The target was a CRP-like cAMP-activated global transcriptional regulator from Spirochaetota.

Target sequence: MAGNCAHCARKDAPGSCVAIVPIFSALSPAEIDEIAAITADARFDKGSFVYFAGKEGRKLYIIHQGRVKISRIGGNGKSRVIRILGPGEFFGELSILGNAALSDYAEAVEPCSMCMIDGARLKSIMSKYPSIALKVMEELSIRLSKAESFIEDISLRPAESRLAQAILDLAAGRSEFELSTTKGDFASHLGMTQETLSRKLTLLQSQGLILAKGLRGIKILDEKRLLKAANVEKD

Starting nanobody, numbered sequentially along its chain: QVQLVESGGGLVQPGGRLRLSCAASGFITDIKFMQWYRQSPGTERELVAAIPMDNPQIDYGDSVKGRFTISRDNAKTTVYLEMNSLKPEDTATYYCSALAKDILYWGRGTQVTVSS

Predicted structure:
Amino acid sequence: MAGNCAHCARKDAPGSCVAIVPIFSALSPAEIDEIAAITADARFDKGSFVYFAGKEGRKLYIIHQGRVKISRIGGNGKSRVIRILGPGEFFGELSILGNAALSDYAEAVEPCSMCMIDGARLKSIMSKYPSIALKVMEELSIRLSKAESFIEDISLRPAESRLAQAILDLAAGRSEFELSTTKGDFASHLGMTQETLSRKLTLLQSQGLILAKGLRGIKILDEKRLLKAANVEKD
Amino acid sequence: QVQLVESGGGLVQPGGRLRLSCAASGFITDIKFMQWYRQSPGTERELVAAIPMDNPQIDYGDSVKGRFTISRDNAKTTVYLEMNSLKPEDTATYYCSALAKDILYWGRGTQVTVSS
């Protein structure tokens, strides 16, 4: 039995699916059973859309396996990646809490399994179990902080600087890593075109700061100089 | 570049049916999905239906589910919207859109009016 995927397929043990969800982590087993009664399972193949912008959004989605890309369409018609979500993370909440149609697209970028909760029932259980509401607010606070940092970055830092910082952040102290998304999605997340990303990667490589390896591999060759590049601001 | 041309709109009585078409041209192999949206004056655009080009996962707006059907031709150059059991609240301008290479393209729209 695979607890992470098996809970999506087994109706006879619905509490096991809910028990591993972070926003429910403070609940007792009996409380987990109550939550399980209001959840439904879903699976999405790579490339499938969980939802499209403009649809009436009435469900919270919680990822058990896979990754989901959240994107929006800008005023010029271009799509922009807002965030990439993985196991344990939720989405769809803004339409529920704001009582509005979905403003983004949600695409499975690899095979996904998820739990879904009706929005009205979610609001009811958050009132009944304040620990759930607190954990949702904690995640929303993190998302707000990241959005504010991104606004600062695009206002104050040139594209090379944003790319250098993103490489350092993704490496997390390692000298080598692989991108978890396509270069197009990575570029969109950084607020630049894929063409601009490619030119800036080539620039950093020609300066001896990084080495591109294969489709998604990046090796840091000079961390000190890369950090310096990351700290350049717009005048 | 992708260009989209809608056709098939018109005036119809309640309970009637219409078929909308959206012909795509240009770099059509870049299209990820195509959609129908609708908008009445003073309202936000509402998703009517979406069809991905590379998989079978079709989605419908809640207000049209069971009454409207989206489909595509074998060449994946045209999408259709079959609208059945039409109601006065279906009156709107219907727009085709397509996502290609991270750009959402729009057609000019076609008017559908459901009135006795």

All structures and binding effects described here were computed, and none was measured experimentally.

## Mutant 1: positions 33 and 59

As far as predicted binding went, changing F to A at position 33 and D to G at position 59 was detrimental. In the parent sequence, F33 of CDR1 lay against target F49, F52 and Y105, while D59 of CDR2 touched target F52 and formed a salt bridge with target K55. The mutant could not be placed reliably on the target. Losing the ring, the charge or both may have been responsible.

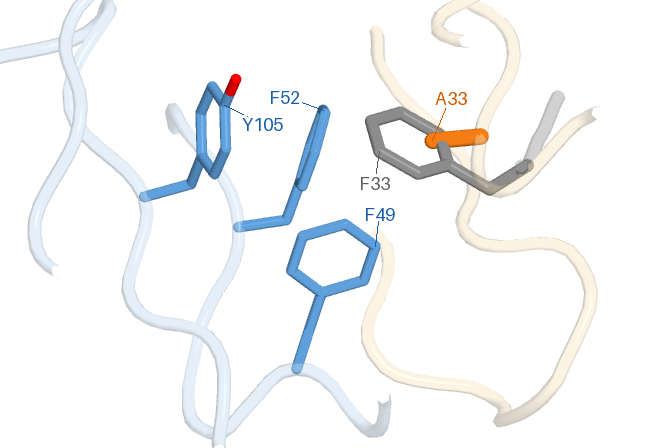
F to A at position 33 beside target F49, F52 and Y105, with the old side chain gray, the new one orange and target residues blue. Each close-up shows one of several predicted models, with close polar atoms joined by dashes; only those that persist from model to model count as bonds in the text.

## Mutant 2: position 104

The mutant with L to Y at position 104 was predicted to bind less strongly than the parent sequence. L104, in CDR3, had rested on target I73 and shared a backbone hydrogen bond with target G77. No dependable binding mode emerged for the mutant, so contacts could not explain the cost of the larger side chain.

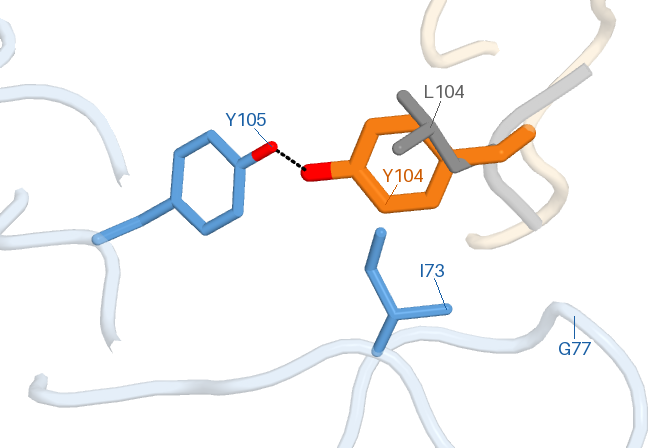
L to Y at position 104, with target I73, G77 and Y105.

## Mutant 3: positions 33 and 99

The predicted effect of F to Y at position 33 together with L to F at position 99 was to strengthen binding. Y33 kept the packing against target F49 and F52, exchanged target Y105 for S48, and added a hydrogen bond to the F49 backbone. In CDR3, L99 had made no persistent contact, whereas F99 reached target F49 and I73.

Elsewhere, binder Q35 replaced binder D59 against target F52, and binder D102 gained a salt bridge with target K69. Both the new hydroxyl and the broader hydrophobic contact plausibly helped, and the two mutations were carried forward.

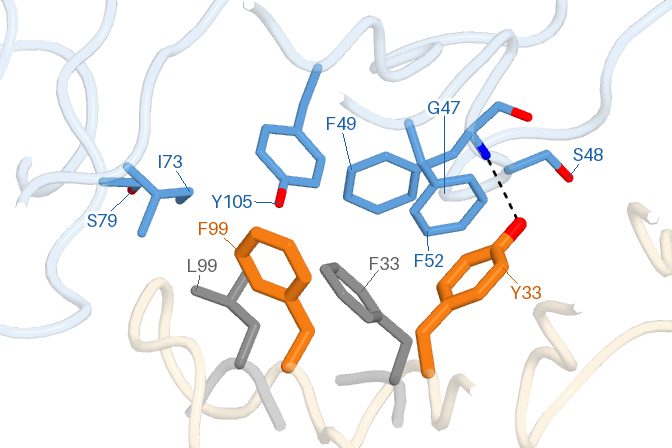
F to Y at position 33 and L to F at position 99, with target S48, F49, F52, I73 and Y105.

## Mutant 4: position 52

Carrying P to A at position 52, the binder was improved in predicted binding over the parent sequence. Neither residue at this CDR2 position touched the target steadily. Binder Q57, however, gave up hydrogen bonds to target S48 and the R43 backbone and bonded to the backbone of target F49. Removing proline's constraint may have let the loop settle differently, an indirect effect that the contacts could only suggest. A52 joined the parent sequence.

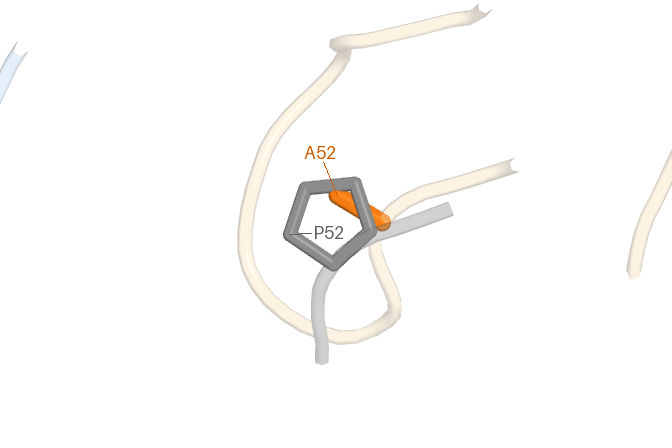
P to A at position 52, with no target residue near enough to be drawn.

## Mutant 5: position 104

When L to Y at position 104 was introduced into the updated parent sequence, modelled binding was greatly weakened. Y104 preserved leucine's contacts with target I73 and G77 and also reached target Y105, but binder F99 lost its hold on I73. The bulkier ring may have disturbed its CDR3 neighbour, at a cost greater than the added contact was worth.

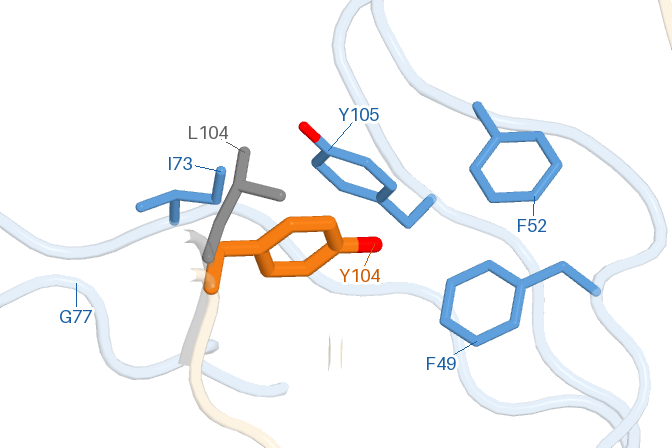
L to Y at position 104, with target F49, F52, I73, G77 and Y105.

## Mutant 6: positions 33 and 103

The mutations Y to F at position 33 and I to R at position 103 together reduced predicted affinity. Without the hydroxyl, F33 made no hydrogen bond to the backbone of target F49. In CDR3, I103 had only grazed target G77 and K78, whereas R103 packed against both and bonded to the backbone of target N76.

Binder Q35, F99 and D102 also lost their respective contacts with target F52, F49 and K69. The losses apparently outweighed what arginine added, and the pair was not kept.

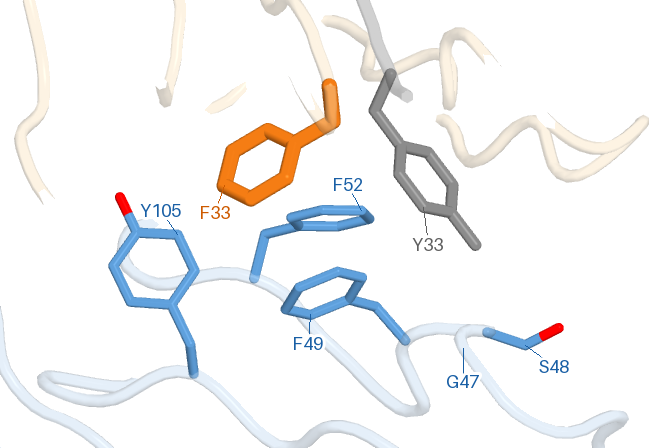
Y to F at position 33, with target G47, S48, F49, F52 and Y105.

## Mutant 7: positions 33 and 104

For computed binding, Y to F at position 33 combined with L to Y at position 104 was strongly detrimental. F33 again lacked the hydrogen bond to target F49, and Y104 again extended to target Y105. Binder F99 left both target F49 and I73 and touched S79 instead. Together, the mutations seemed to undo the hydrophobic packing established in mutant 3.

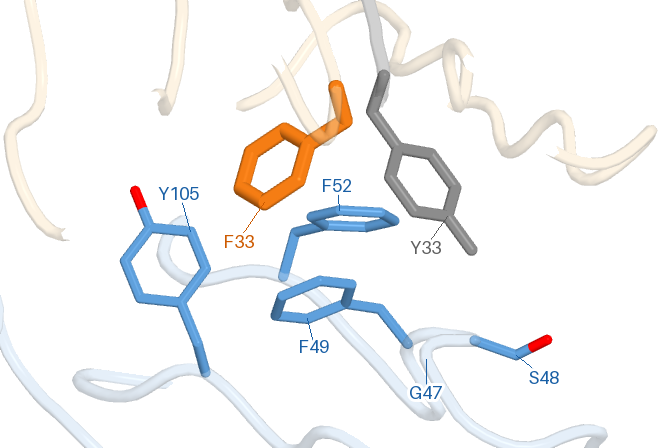
Y to F at position 33, shown among target S48, F49, F52 and Y105.

## Mutant 8: positions 35 and 59

With Q to D at position 35 and D to N at position 59, the mutant was expected to bind far less strongly than the parent sequence. Q35 of CDR1 had lain against target F52, and binder D59 had paired with target K55. The mutant's placement was uncertain, but chemistry offered two possible causes: aspartate would put a charge beside a nonpolar ring, and neutral asparagine could not form the salt bridge.

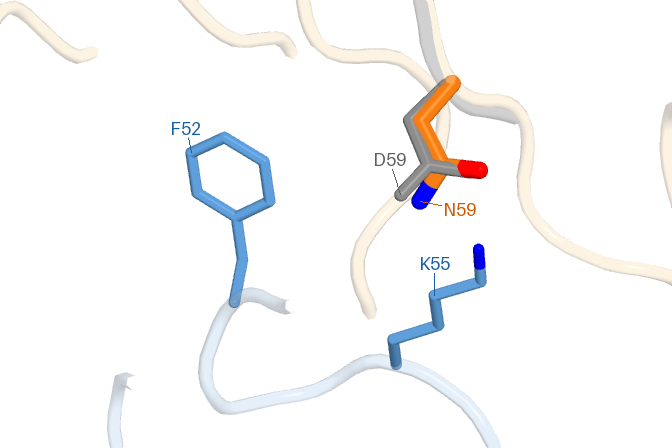
D to N at position 59, laid onto the parent's pose, with target F52 and K55.

## Mutant 9: positions 99 and 104

What F to L at position 99 and L to Y at position 104 did to predicted binding was weaken it sharply. Binder F99 and L104 had both leaned on target I73, with F99 also covering target F49. No trustworthy complex was obtained. If tyrosine had merely lacked room beside F99, the smaller leucine might have relieved it, but no such rescue appeared.

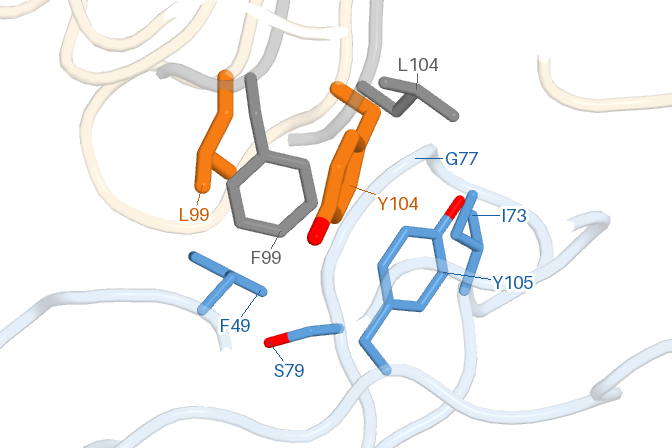
F to L at position 99 and L to Y at position 104, with target F49, I73, G77, S79 and Y105.

## Mutant 10: positions 57 and 59

Bearing Q to L at position 57 and D to F at position 59, the binder was severely impaired in modelled binding. These CDR2 positions had supplied a hydrogen bond to the backbone of target F49 and the salt bridge to target K55. The mutant found no convincing orientation, perhaps because hydrophobic side chains could reproduce neither interaction.

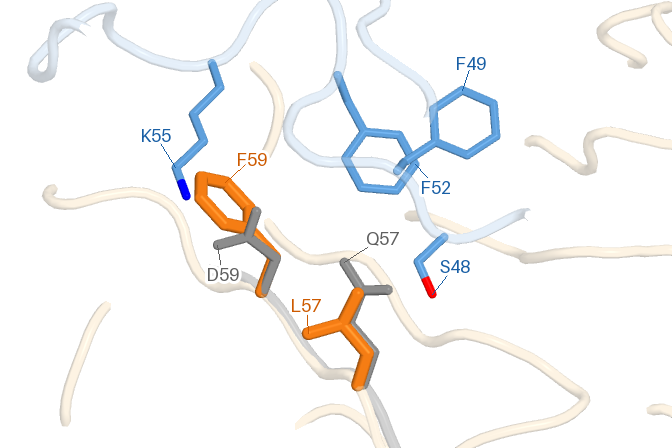
Q to L at position 57 and D to F at position 59, laid onto the parent's pose, with target S48, F49, F52 and K55.

## Mutant 11: positions 57 and 104

When Q to M at position 57 and L to M at position 104 were introduced, predicted binding was much weakened. Binder M57 touched target F52 but lacked glutamine's hydrogen bond to target F49. Binder M104 kept the backbone bond to target G77, while its packing shifted from target I73 to Y105. Either exchange could have accounted for the decline.

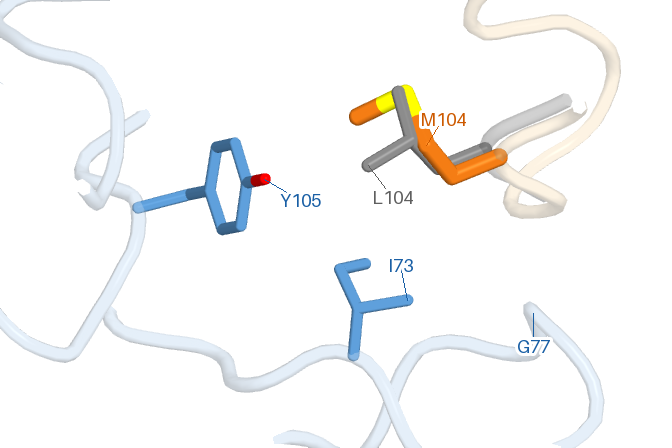
L to M at position 104, with target I73, G77 and Y105.

## Mutant 12: positions 99 and 103

The mutations F to W at position 99 and I to R at position 103 enhanced predicted affinity. W99 retained target F49 and I73, and its larger ring system also reached target S79 and Y105. R103 replaced isoleucine's glancing contacts with packing against target G77 and a hydrogen bond to the backbone of target N76.

A broad indole suits a wide, largely nonpolar surface, and arginine can reach backbone carbonyls in a loop. Their contributions were not separated, and both entered the parent sequence.

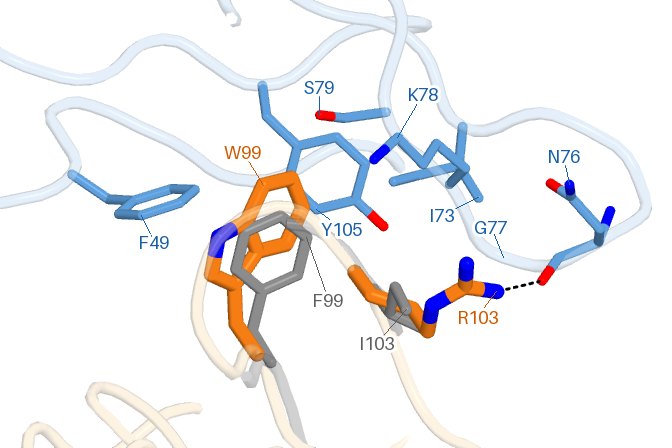
F to W at position 99 and I to R at position 103, with target F49, I73, N76, G77, S79 and Y105.

## Mutant 13: positions 29 and 104

In terms of predicted binding, T to G at position 29 with L to Y at position 104 was highly detrimental. Position 29, in CDR1, had no lasting target contact before or after. Y104 once more reached target Y105, while binder W99 lost target S79 and Y105, and binder D102 lost a hydrogen bond to S79. Tyrosine again appeared to interfere with position 99, although added flexibility from glycine could have contributed.

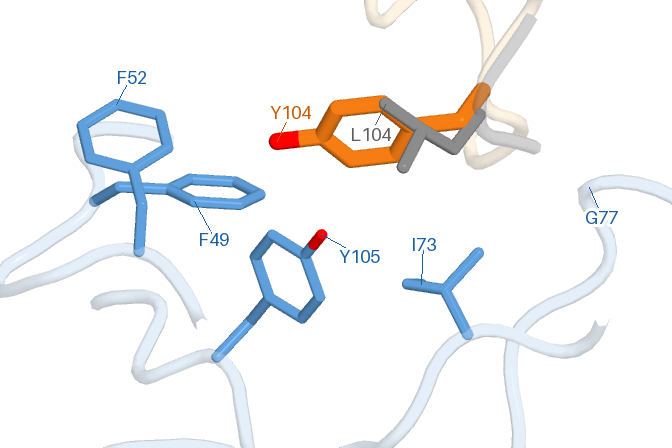
L to Y at position 104, shown among target F49, F52, I73, G77 and Y105.

## Mutant 14: position 33

The mutant with Y to F at position 33 alone was computed to bind less strongly than the parent sequence. F33 preserved the packing against target S48, F49 and F52, and only the hydrogen bond to the F49 backbone disappeared. This comparison isolated the hydroxyl and supported the inference that its hydrogen bond favored tyrosine.

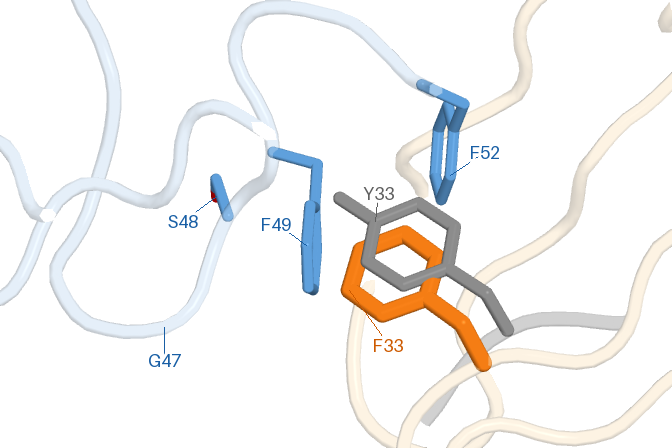
Y to F at position 33, with target G47, S48, F49 and F52.

## What the predictions favored

Mutant 12 was the best design, with far better predicted binding than the start and a moderately confident modelled interface. It carried F to Y at position 33, P to A at 52, L to W at 99 and I to R at 103.

Final sequence: QVQLVESGGGLVQPGGRLRLSCAASGFITDIKYMQWYRQSPGTERELVAAIAMDNPQIDYGDSVKGRFTISRDNAKTTVYLEMNSLKPEDTATYYCSAWAKDRLYWGRGTQVTVSS

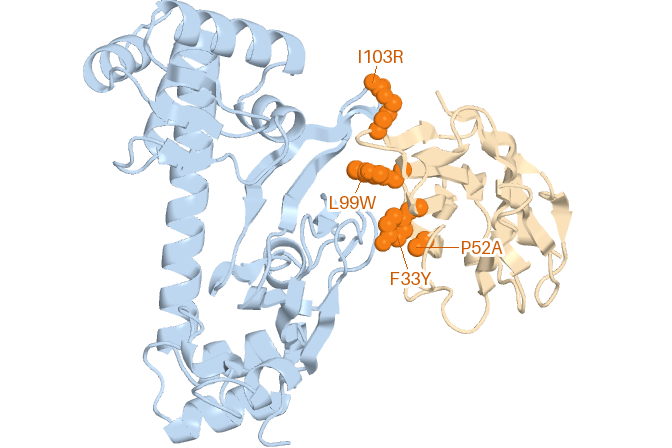
The final complex, with the target pale blue, the binder pale orange and side chains that differ from the start as orange spheres.

The predictions favored aromatic side chains over the target's hydrophobic F49, F52 and I73: tyrosine at binder position 33, able to pack and hydrogen bond at once, and tryptophan at 99, accompanied by arginine at 103 for the target loop around N76. Alanine was preferred to proline at binder position 52. The favored binder also retained Q35 against target F52, Q57 bonded to the backbone of target F49, and D59 paired with target K55, although these were only mutated in pairs.

The changes to avoid were those that removed these polar interactions or the hydroxyl at 33, and those that replaced leucine at binder position 104. Tyrosine there lowered predicted binding in every background tried, and methionine appeared only in an unfavorable pair. The predictions favored a compact hydrophobic side chain at 104, resting on target I73 and leaving the packing of binder position 99 undisturbed.